# Nanobody design against a helix-turn-helix transcriptional regulator

The target is a helix-turn-helix transcriptional regulator from Eubacteriales, or possibly one domain of it.

Target sequence: MEFNERLRYLIDCEEIKIKDLAPKLCLSASTLSNYTQGIREPDYDTLRRIADYFGVSIDYLLGHKSPVTDDERQLLALFRSFTPSQRRLLLEQAELLTHYKIKLDD

Starting nanobody, numbered sequentially rather than by an antibody scheme: EVQLVESGGGLVQPGGSLTLSCAASGFIFSLYWMAWYRQAPGKKRELVAGINNRGGTYYMDSVKGRFTISRDNAKNSVYLQMNSLRAEDTAVYYCAAELFPFGDYPYWGQGTLVTVSS

A model of the two together, with the target as the first chain:
Amino acid sequence: MEFNERLRYLIDCEEIKIKDLAPKLCLSASTLSNYTQGIREPDYDTLRRIADYFGVSIDYLLGHKSPVTDDERQLLALFRSFTPSQRRLLLEQAELLTHYKIKLDD
Amino acid sequence: EVQLVESGGGLVQPGGSLTLSCAASGFIFSLYWMAWYRQAPGKKRELVAGINNRGGTYYMDSVKGRFTISRDNAKNSVYLQMNSLRAEDTAVYYCAAELFPFGDYPYWGQGTLVTVSS
Repeated sequence: MEFNERLRYLIDCEEIKIKDLAPKLCLSASTLSNYTQGIREPDYDTLRRIADYFGVSIDYLLGHKSPVTDDERQLLALFRSFTPSQRRLLLEQAELLTHYKIKLDD
Repeated sequence: EVQLVESGGGLVQPGGSLTLSCAASGFIFSLYWMAWYRQAPGKKRELVAGINNRGGTYYMDSVKGRFTISRDNAKNSVYLQMNSLRAEDTAVYYCAAELFPFGDYPYWGQGTLVTVSS
């Protein structure tokens, strides 16, 4: 998926109008529209603002393969589905594991 | 193992309708963004429609108002209702799944052929 298509996808899924989104990204509506059409590419600072607004990584926006493993992705997806209390509990248990040297076979 | 199995393709006349289905297994379906892509011979695969894990939708311009994407998390399924079909909609349609925000490794189905011909 190309950057302009990925950006359109994010905008449409949030049901936000370009005229309302552009000022939140410090852009003119015409500049943002050009990004969605693939006419122009944003600079790095604009990429960061887009990523921050949608809560995505730069890697996601550019379609770059992340070095994150499948296990790491599944763990993060579960973590994001948790309540704040569940997240805290998970982190506390994970921290406890750093204090144990586990040498047992599976 | 991740599996995406498309169905519902076939031959249809211009102006007709088809419903594509994609049954998913091997992952936590409700966390994934689902999409339909299509590829006509000699052309690049293009994103047709998408639906995120919260029900937000995307459509390419040429299909807006004619196609509707939906999902049923209880059945681990995503659907594409295609109305007012045109010859240019002829393609192999692929179901895809990606885990937001890591969409760098989408899972793909094998595809289902849609042919729009008089």

All structures and outcomes here are computed predictions about the binding interface, not measurements.

1. The first round changes the binder's isoleucine 51 to proline in CDR2 and phenylalanine 100 to methionine in CDR3. Ile51 grazes target Tyr9, and Phe100 rests against target Val56. The pair comes out behind the starting design in the prediction and is dropped. The binder has no reliable placement, so contacts cannot explain the loss, though proline may disturb the strand leading into CDR2.

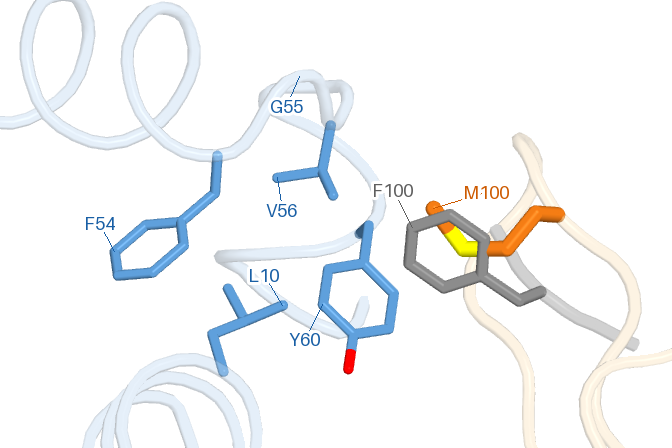
Phenylalanine 100 to methionine, with the old side chain gray, the new one orange, and target residues including Leu10, Val56 and Tyr60 blue. These views use one predicted model apiece and draw its polar contacts as dashes; some don't hold up in repeat predictions, and the text doesn't count them.

2. In CDR2, glycine 50 goes to aspartate and glycine 56 to histidine. The glycines lightly touch target Tyr9 and Cys13, respectively. These mutations are predicted to weaken binding greatly and are set aside. The modelled complex is uncertain; either site may lack room for the added side chain.

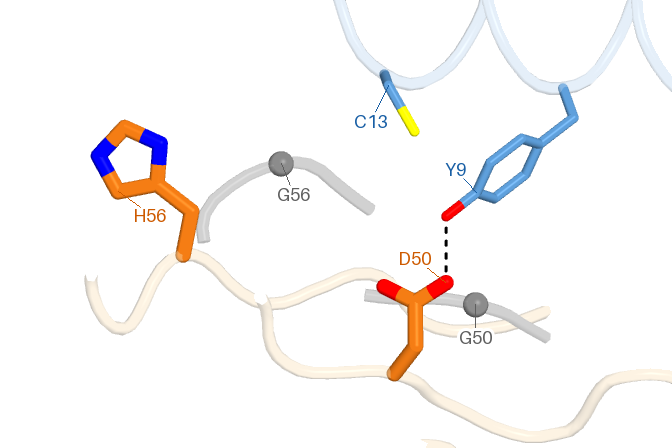
Glycine 50 to aspartate and glycine 56 to histidine, with target Tyr9 and Cys13.

3. Threonine 57 to tyrosine alters a CDR2 residue that skims target Asp12 and Cys13. The result is inferior by the score, so threonine stays. Tyrosine makes the same faint contacts, while binder Tyr105 loses its packing against target Arg73. The larger ring seems to add nothing useful.

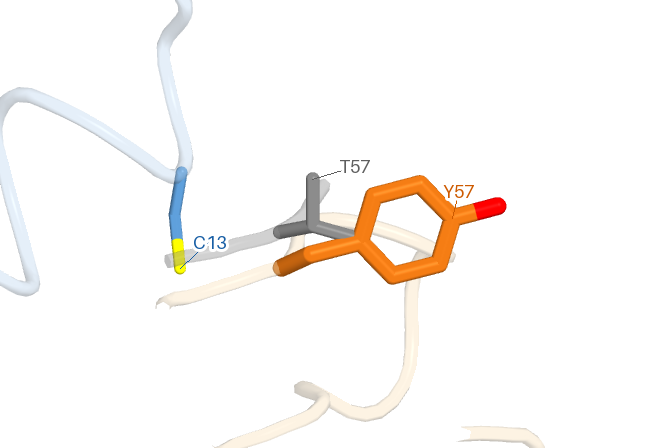
Threonine 57 to tyrosine, beside target Cys13.

4. This round takes glycine 56 to arginine and, in CDR3, proline 101 to arginine. Gly56 brushes target Cys13, while Pro101 lies against target Val56 and Arg80. The design comes out far behind in the prediction and is discarded. No dependable pose emerges. Repulsion between binder Arg101 and target Arg80 is one possible cause.

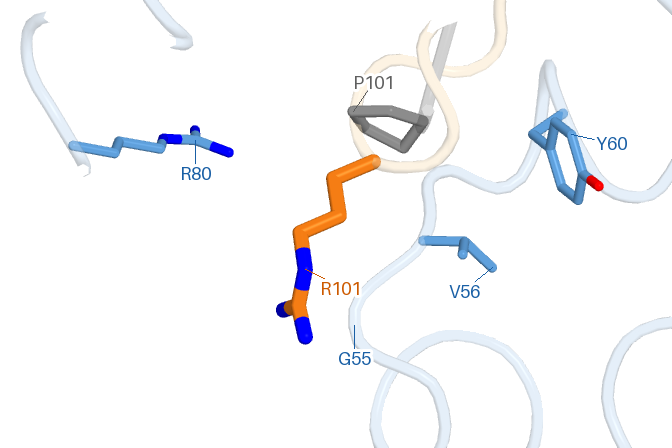
Proline 101 to arginine, with target Gly55, Val56, Tyr60 and Arg80.

5. Tryptophan 33 to aspartate in CDR1 accompanies phenylalanine 102 to leucine in CDR3. Trp33 covers target Tyr9 and Leu10, and Phe102 meets target Arg73 and Leu76. Together the mutations are predicted to boost binding, giving a new best design so far. Asp33 hydrogen-bonds to target Tyr9, Leu102 contacts target Val68, and the binder's Phe100 backbone gains a hydrogen bond to target Arg80. Smaller side chains may let the loops settle closer, but neither mutation can be credited alone.

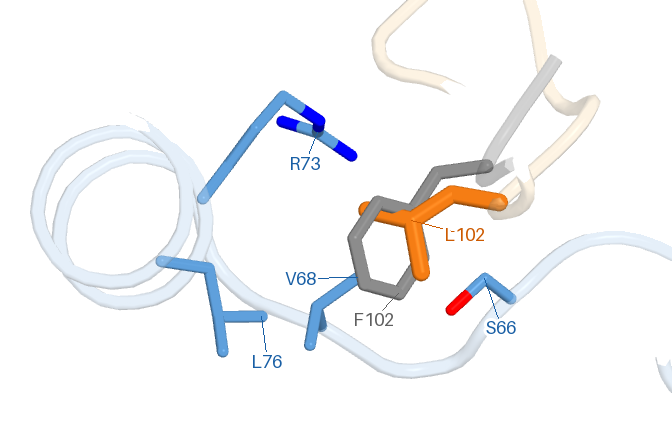
Phenylalanine 102 to leucine, with target Ser66, Val68, Arg73 and Leu76.

6. Next come glycine 56 to leucine and tyrosine 105 to lysine. Gly56 borders target Cys13, and Tyr105, in CDR3, now leans on target Met1. Predicted binding diminishes sharply, and neither is kept. The pose is too uncertain to show why, although the CDR2 turn may need glycine's flexibility.

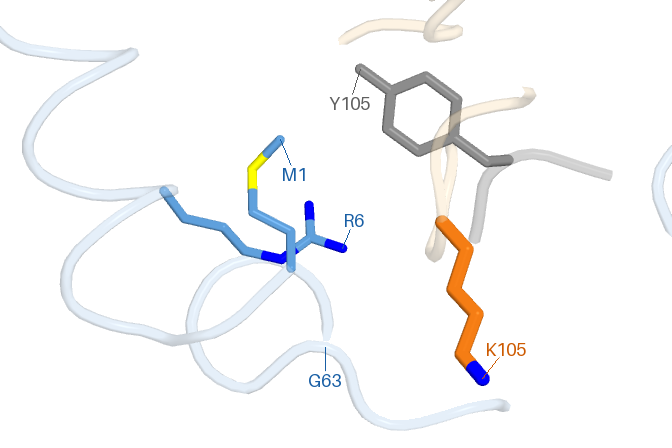
Tyrosine 105 to lysine, with target Met1, Arg6 and Gly63.

7. Leucine 31 to tyrosine in CDR1 is paired with tyrosine 59 to glutamine in CDR2. Leu31 sits against target Ala77 and Ser81, while binder Tyr59 hardly reaches target Arg8. The prediction is about level, so the best design so far stands. Tyr31 keeps only Ser81, and Gln59 has no stable contact. A new salt bridge from binder Lys64 to target Asp12 may offset losses that include the bond from binder Asp33 to target Tyr9.

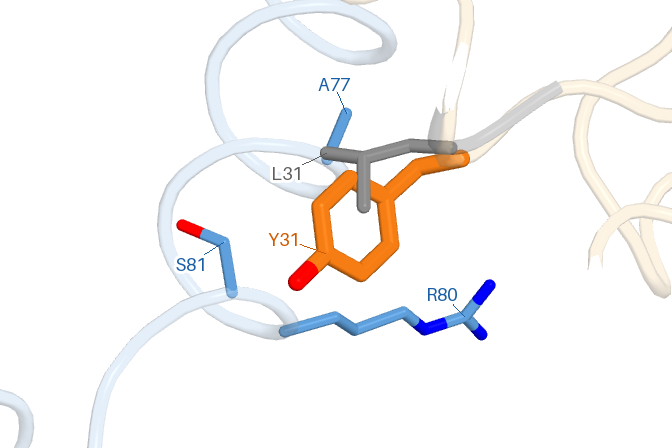
Leucine 31 to tyrosine, with target Ala77, Arg80 and Ser81.

8. Tyrosine 105 to histidine replaces the ring resting on target Met1. Predicted binding is essentially unchanged, and tyrosine remains. His105 packs against and hydrogen-bonds to target Arg73, but binder Leu99 loses its packing there and other CDR3 contacts shift. The loop appears to trade contacts without net gain.

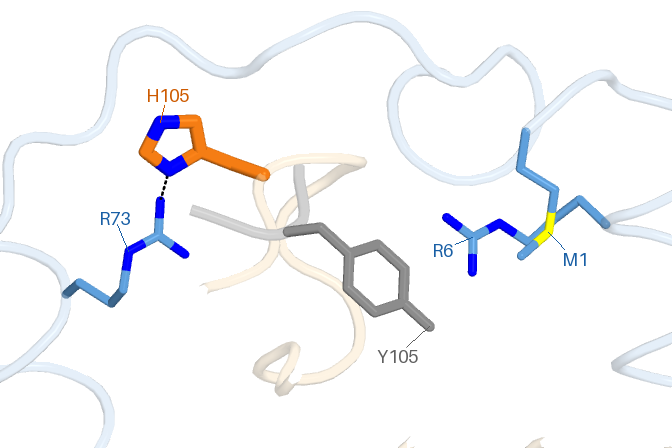
Tyrosine 105 to histidine, with target Met1, Arg6 and Arg73.

9. Phenylalanine 100 to proline is tried alone. Phe100 currently contacts target Leu10, Val56 and Tyr60, with a backbone hydrogen bond to Arg80. The mutation comes out ahead in the prediction and is carried forward. Pro100 still packs against Val56 and Tyr60, and its backbone now hydrogen-bonds to both the backbone and side chain of target Ser57. Binder Gly103 also bonds to Ser57, and binder Gly26 to target Gln74. Proline probably holds CDR3 in a shape suited to pairing with Ser57.

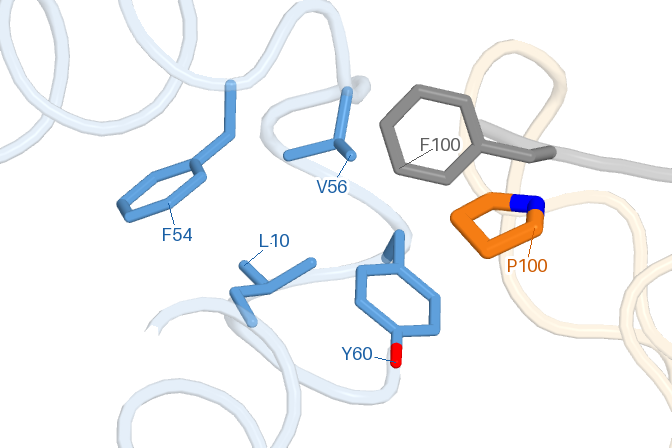
Phenylalanine 100 to proline, with target Leu10, Phe54, Val56 and Tyr60.

10. Within CDR3, proline 100 goes to tyrosine and aspartate 104 to tyrosine. Pro100 engages target Val56, Ser57 and Tyr60; Asp104 forms a salt bridge with target Arg6 and touches Gly63. The variant is far inferior by the score and is rejected. Tyr100 keeps the packing without the Ser57 bonds, and Tyr104 lies against target Gly63 and His64 without the salt bridge. Losing these polar links is the likely cost.

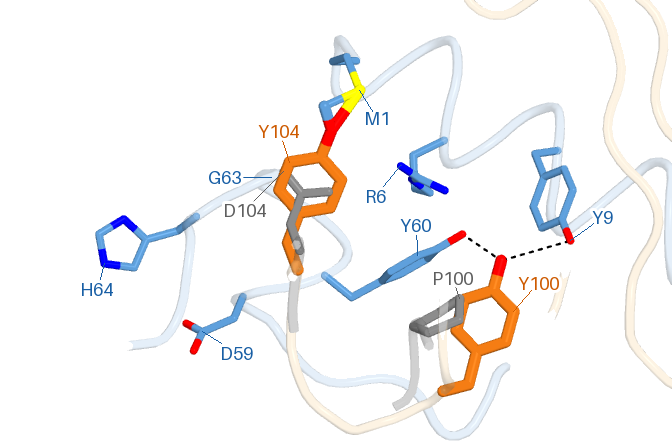
Aspartate 104 to tyrosine and proline 100 to tyrosine, with target residues including Arg6, Tyr60, Gly63 and His64.

11. Isoleucine 51 to proline returns on its own, at a site in marginal contact with target Tyr9. It is predicted to weaken binding greatly, so isoleucine stays. Pro51 touches Tyr9 just as lightly, but binder Asp33 and Gly26 lose their hydrogen bonds, and Pro100 stops packing against target Val56. Proline lacks a backbone amide hydrogen and may distort the strand supporting the binding surface.

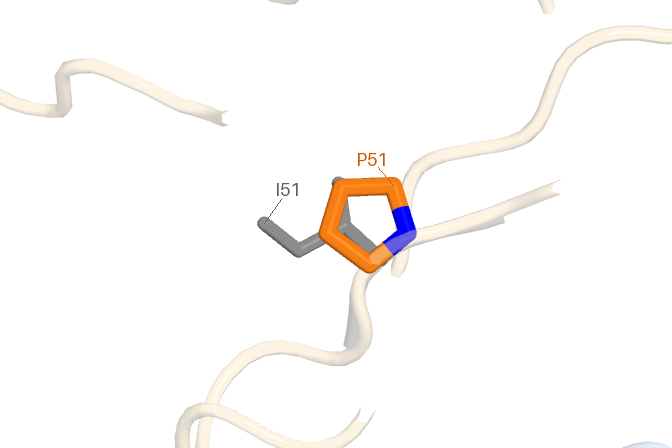
Isoleucine 51 to proline, with no target residue close enough to draw.

12. The mutations are tyrosine 58 to histidine in CDR2 and leucine 102 to aspartate. Tyr58 lies across target Arg8, Tyr9 and Asp12, and Leu102 now nestles among target Arg73, Leu76 and Arg80. The pair falls behind in the prediction and is not retained. His58 keeps its packing and adds a hydrogen bond to Asp12, while Asp102 bonds to target Ser57 and forms a salt bridge with Arg80. These gains may not repay the loss of leucine's packing and of the backbone pairing between binder Pro100 and Ser57.

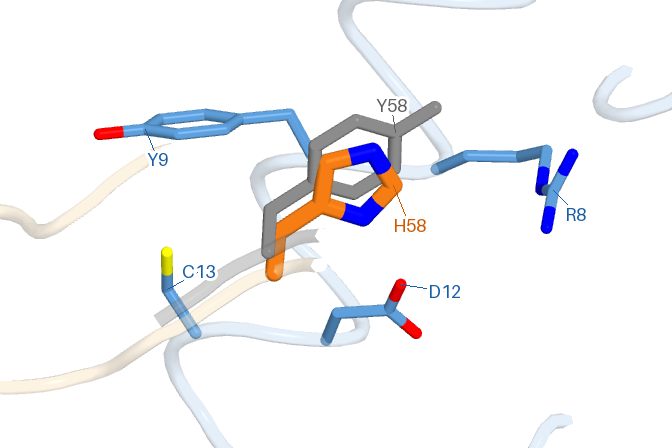
Tyrosine 58 to histidine, with target Arg8, Tyr9, Asp12 and Cys13.

13. Glutamate 98 to phenylalanine and proline 101 to alanine both alter CDR3. Glu98 has only glancing contact with target Met1, Arg6 and Tyr60, as does Pro101 with target Gly55, Val56, Ser57 and Arg80. The combination is predicted to strengthen binding and becomes the best design so far. Phe98 packs against target Tyr9 and Tyr60, while Ala101 remains as peripheral as proline was. The new aromatic cluster is the likelier explanation, though neither mutation is tested separately.

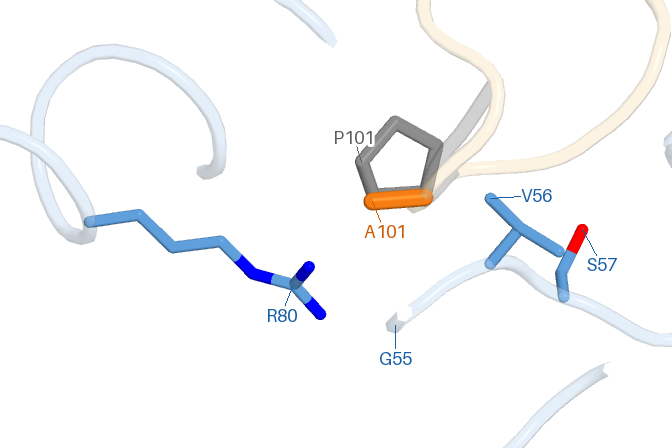
Proline 101 to alanine, with target Gly55, Val56, Ser57 and Arg80.

14. This round combines leucine 31 to isoleucine with proline 100 to tyrosine. Leu31 touches target Ala77 and Ser81, and Pro100 holds target Val56, Ser57 and Tyr60. The design comes out far behind in the prediction and is dropped. Ile31 loses Ser81. Tyr100 preserves proline's contacts, reaches target Leu10 and hydrogen-bonds to target Tyr9, but binder Asp33 loses its hold on Tyr9. Since the Ser57 bonds survive here, crowding by the large ring may be part of the problem.

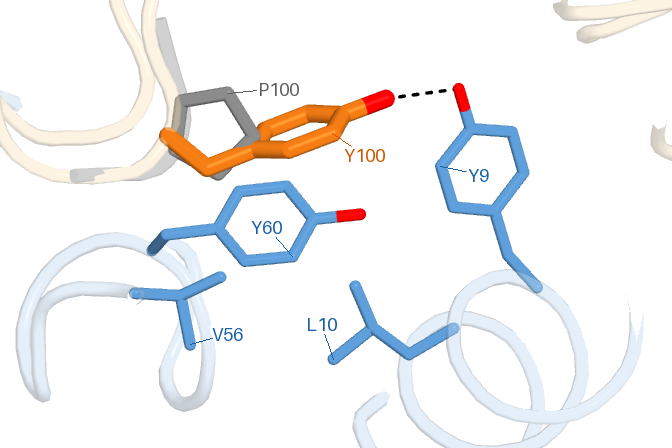
Proline 100 to tyrosine, with target Tyr9, Leu10, Val56 and Tyr60.

15. In CDR3, leucine 99 goes to methionine and tyrosine 105 to glutamine. Leu99 grazes target Arg73 and Ala77, and Tyr105 rests on Arg73. By the score it is roughly a tie, and neither is adopted. Met99 only brushes Ala77, while Gln105 keeps the Arg73 packing and adds hydrogen bonds. Lost packing elsewhere, including binder Tyr107 against target Asp70, may cancel that gain.

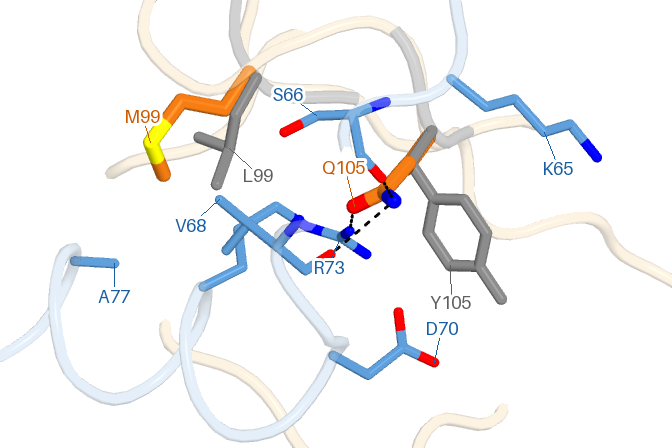
Tyrosine 105 to glutamine and leucine 99 to methionine, with target residues including Asp70, Arg73 and Ala77.

16. Glycine 56 to lysine is made together with leucine 102 to aspartate. Gly56 skims target Cys13, and Leu102 fits against target Arg73, Leu76, Ala77 and Arg80. The pair is predicted to diminish binding and is set aside. Lys56 reaches target Cys13 and Glu15. Asp102 retains Arg73 and again forms a salt bridge with Arg80, but gives up Leu76 and Ala77, suggesting that this patch prefers a nonpolar partner.

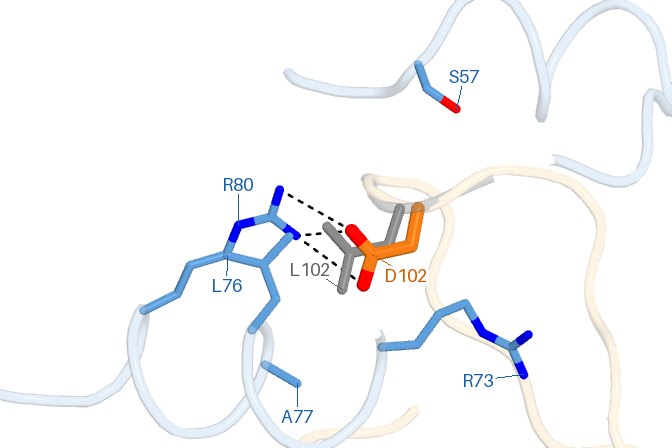
Leucine 102 to aspartate, with target Ser57, Arg73, Leu76, Ala77 and Arg80.

17. Proline 100 to glycine changes the residue that packs against target Val56 and Tyr60 and bonds to Ser57. Glycine is inferior by the score, so proline stays. The Ser57 bonds persist, but the packing disappears. Proline's ring therefore seems to supply useful nonpolar contact, and perhaps rigidity too.

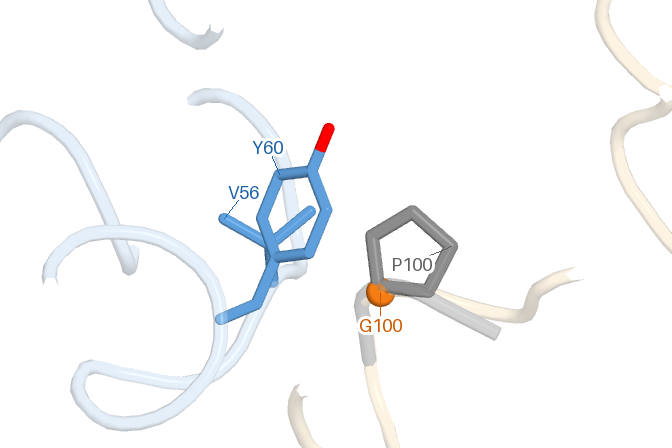
Proline 100 to glycine, with target Val56 and Tyr60.

The best design overall comes from round 13 and is far ahead of the start in the prediction, with a confidently modelled interface. It carries tryptophan 33 to aspartate, glutamate 98 to phenylalanine, phenylalanine 100 to proline, proline 101 to alanine and phenylalanine 102 to leucine.

Final sequence: EVQLVESGGGLVQPGGSLTLSCAASGFIFSLYDMAWYRQAPGKKRELVAGINNRGGTYYMDSVKGRFTISRDNAKNSVYLQMNSLRAEDTAVYYCAAFLPALGDYPYWGQGTLVTVSS

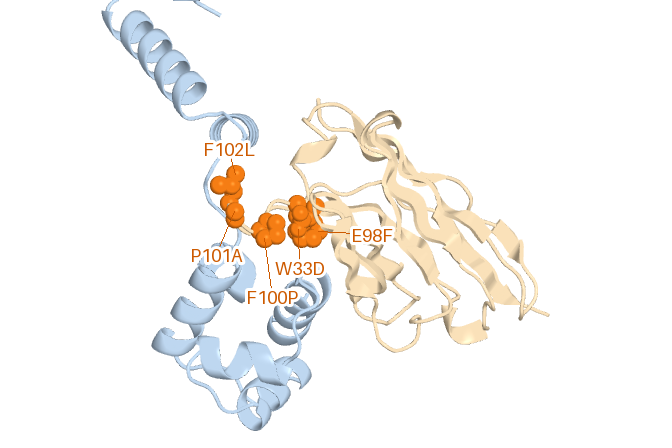
The final complex, with the target pale blue, the binder pale orange and side chains that differ from the start as orange spheres.

Against this target, the predictions favor a CDR3 that combines nonpolar packing with backbone hydrogen bonds. Proline at binder position 100, touching target Val56 and Tyr60 and pairing with Ser57, has the clearest support. Paired mutations also point to an aromatic ring at 98 against target Tyr9 and Tyr60, leucine at 102 along the target helix from Arg73 to Arg80, and aspartate at 33 bonding to Tyr9. Binder Leu31 and Tyr58 add packing, while binder Arg54, Asp61 and Asp104 form salt bridges with target Glu14, Arg8 and Arg6, respectively. Binder position 105 accepts histidine or glutamine with little predicted change.

The predictions disfavor proline at binder position 51, tyrosine at 57 and glycine at 100. Tyrosine at 100, aspartate at 102 and replacements for Gly56 also lose every time, though always alongside another mutation. Extra hydrogen bonds or salt bridges generally bring no predicted gain when they cost established contacts with target Tyr9, Val56 or Leu76.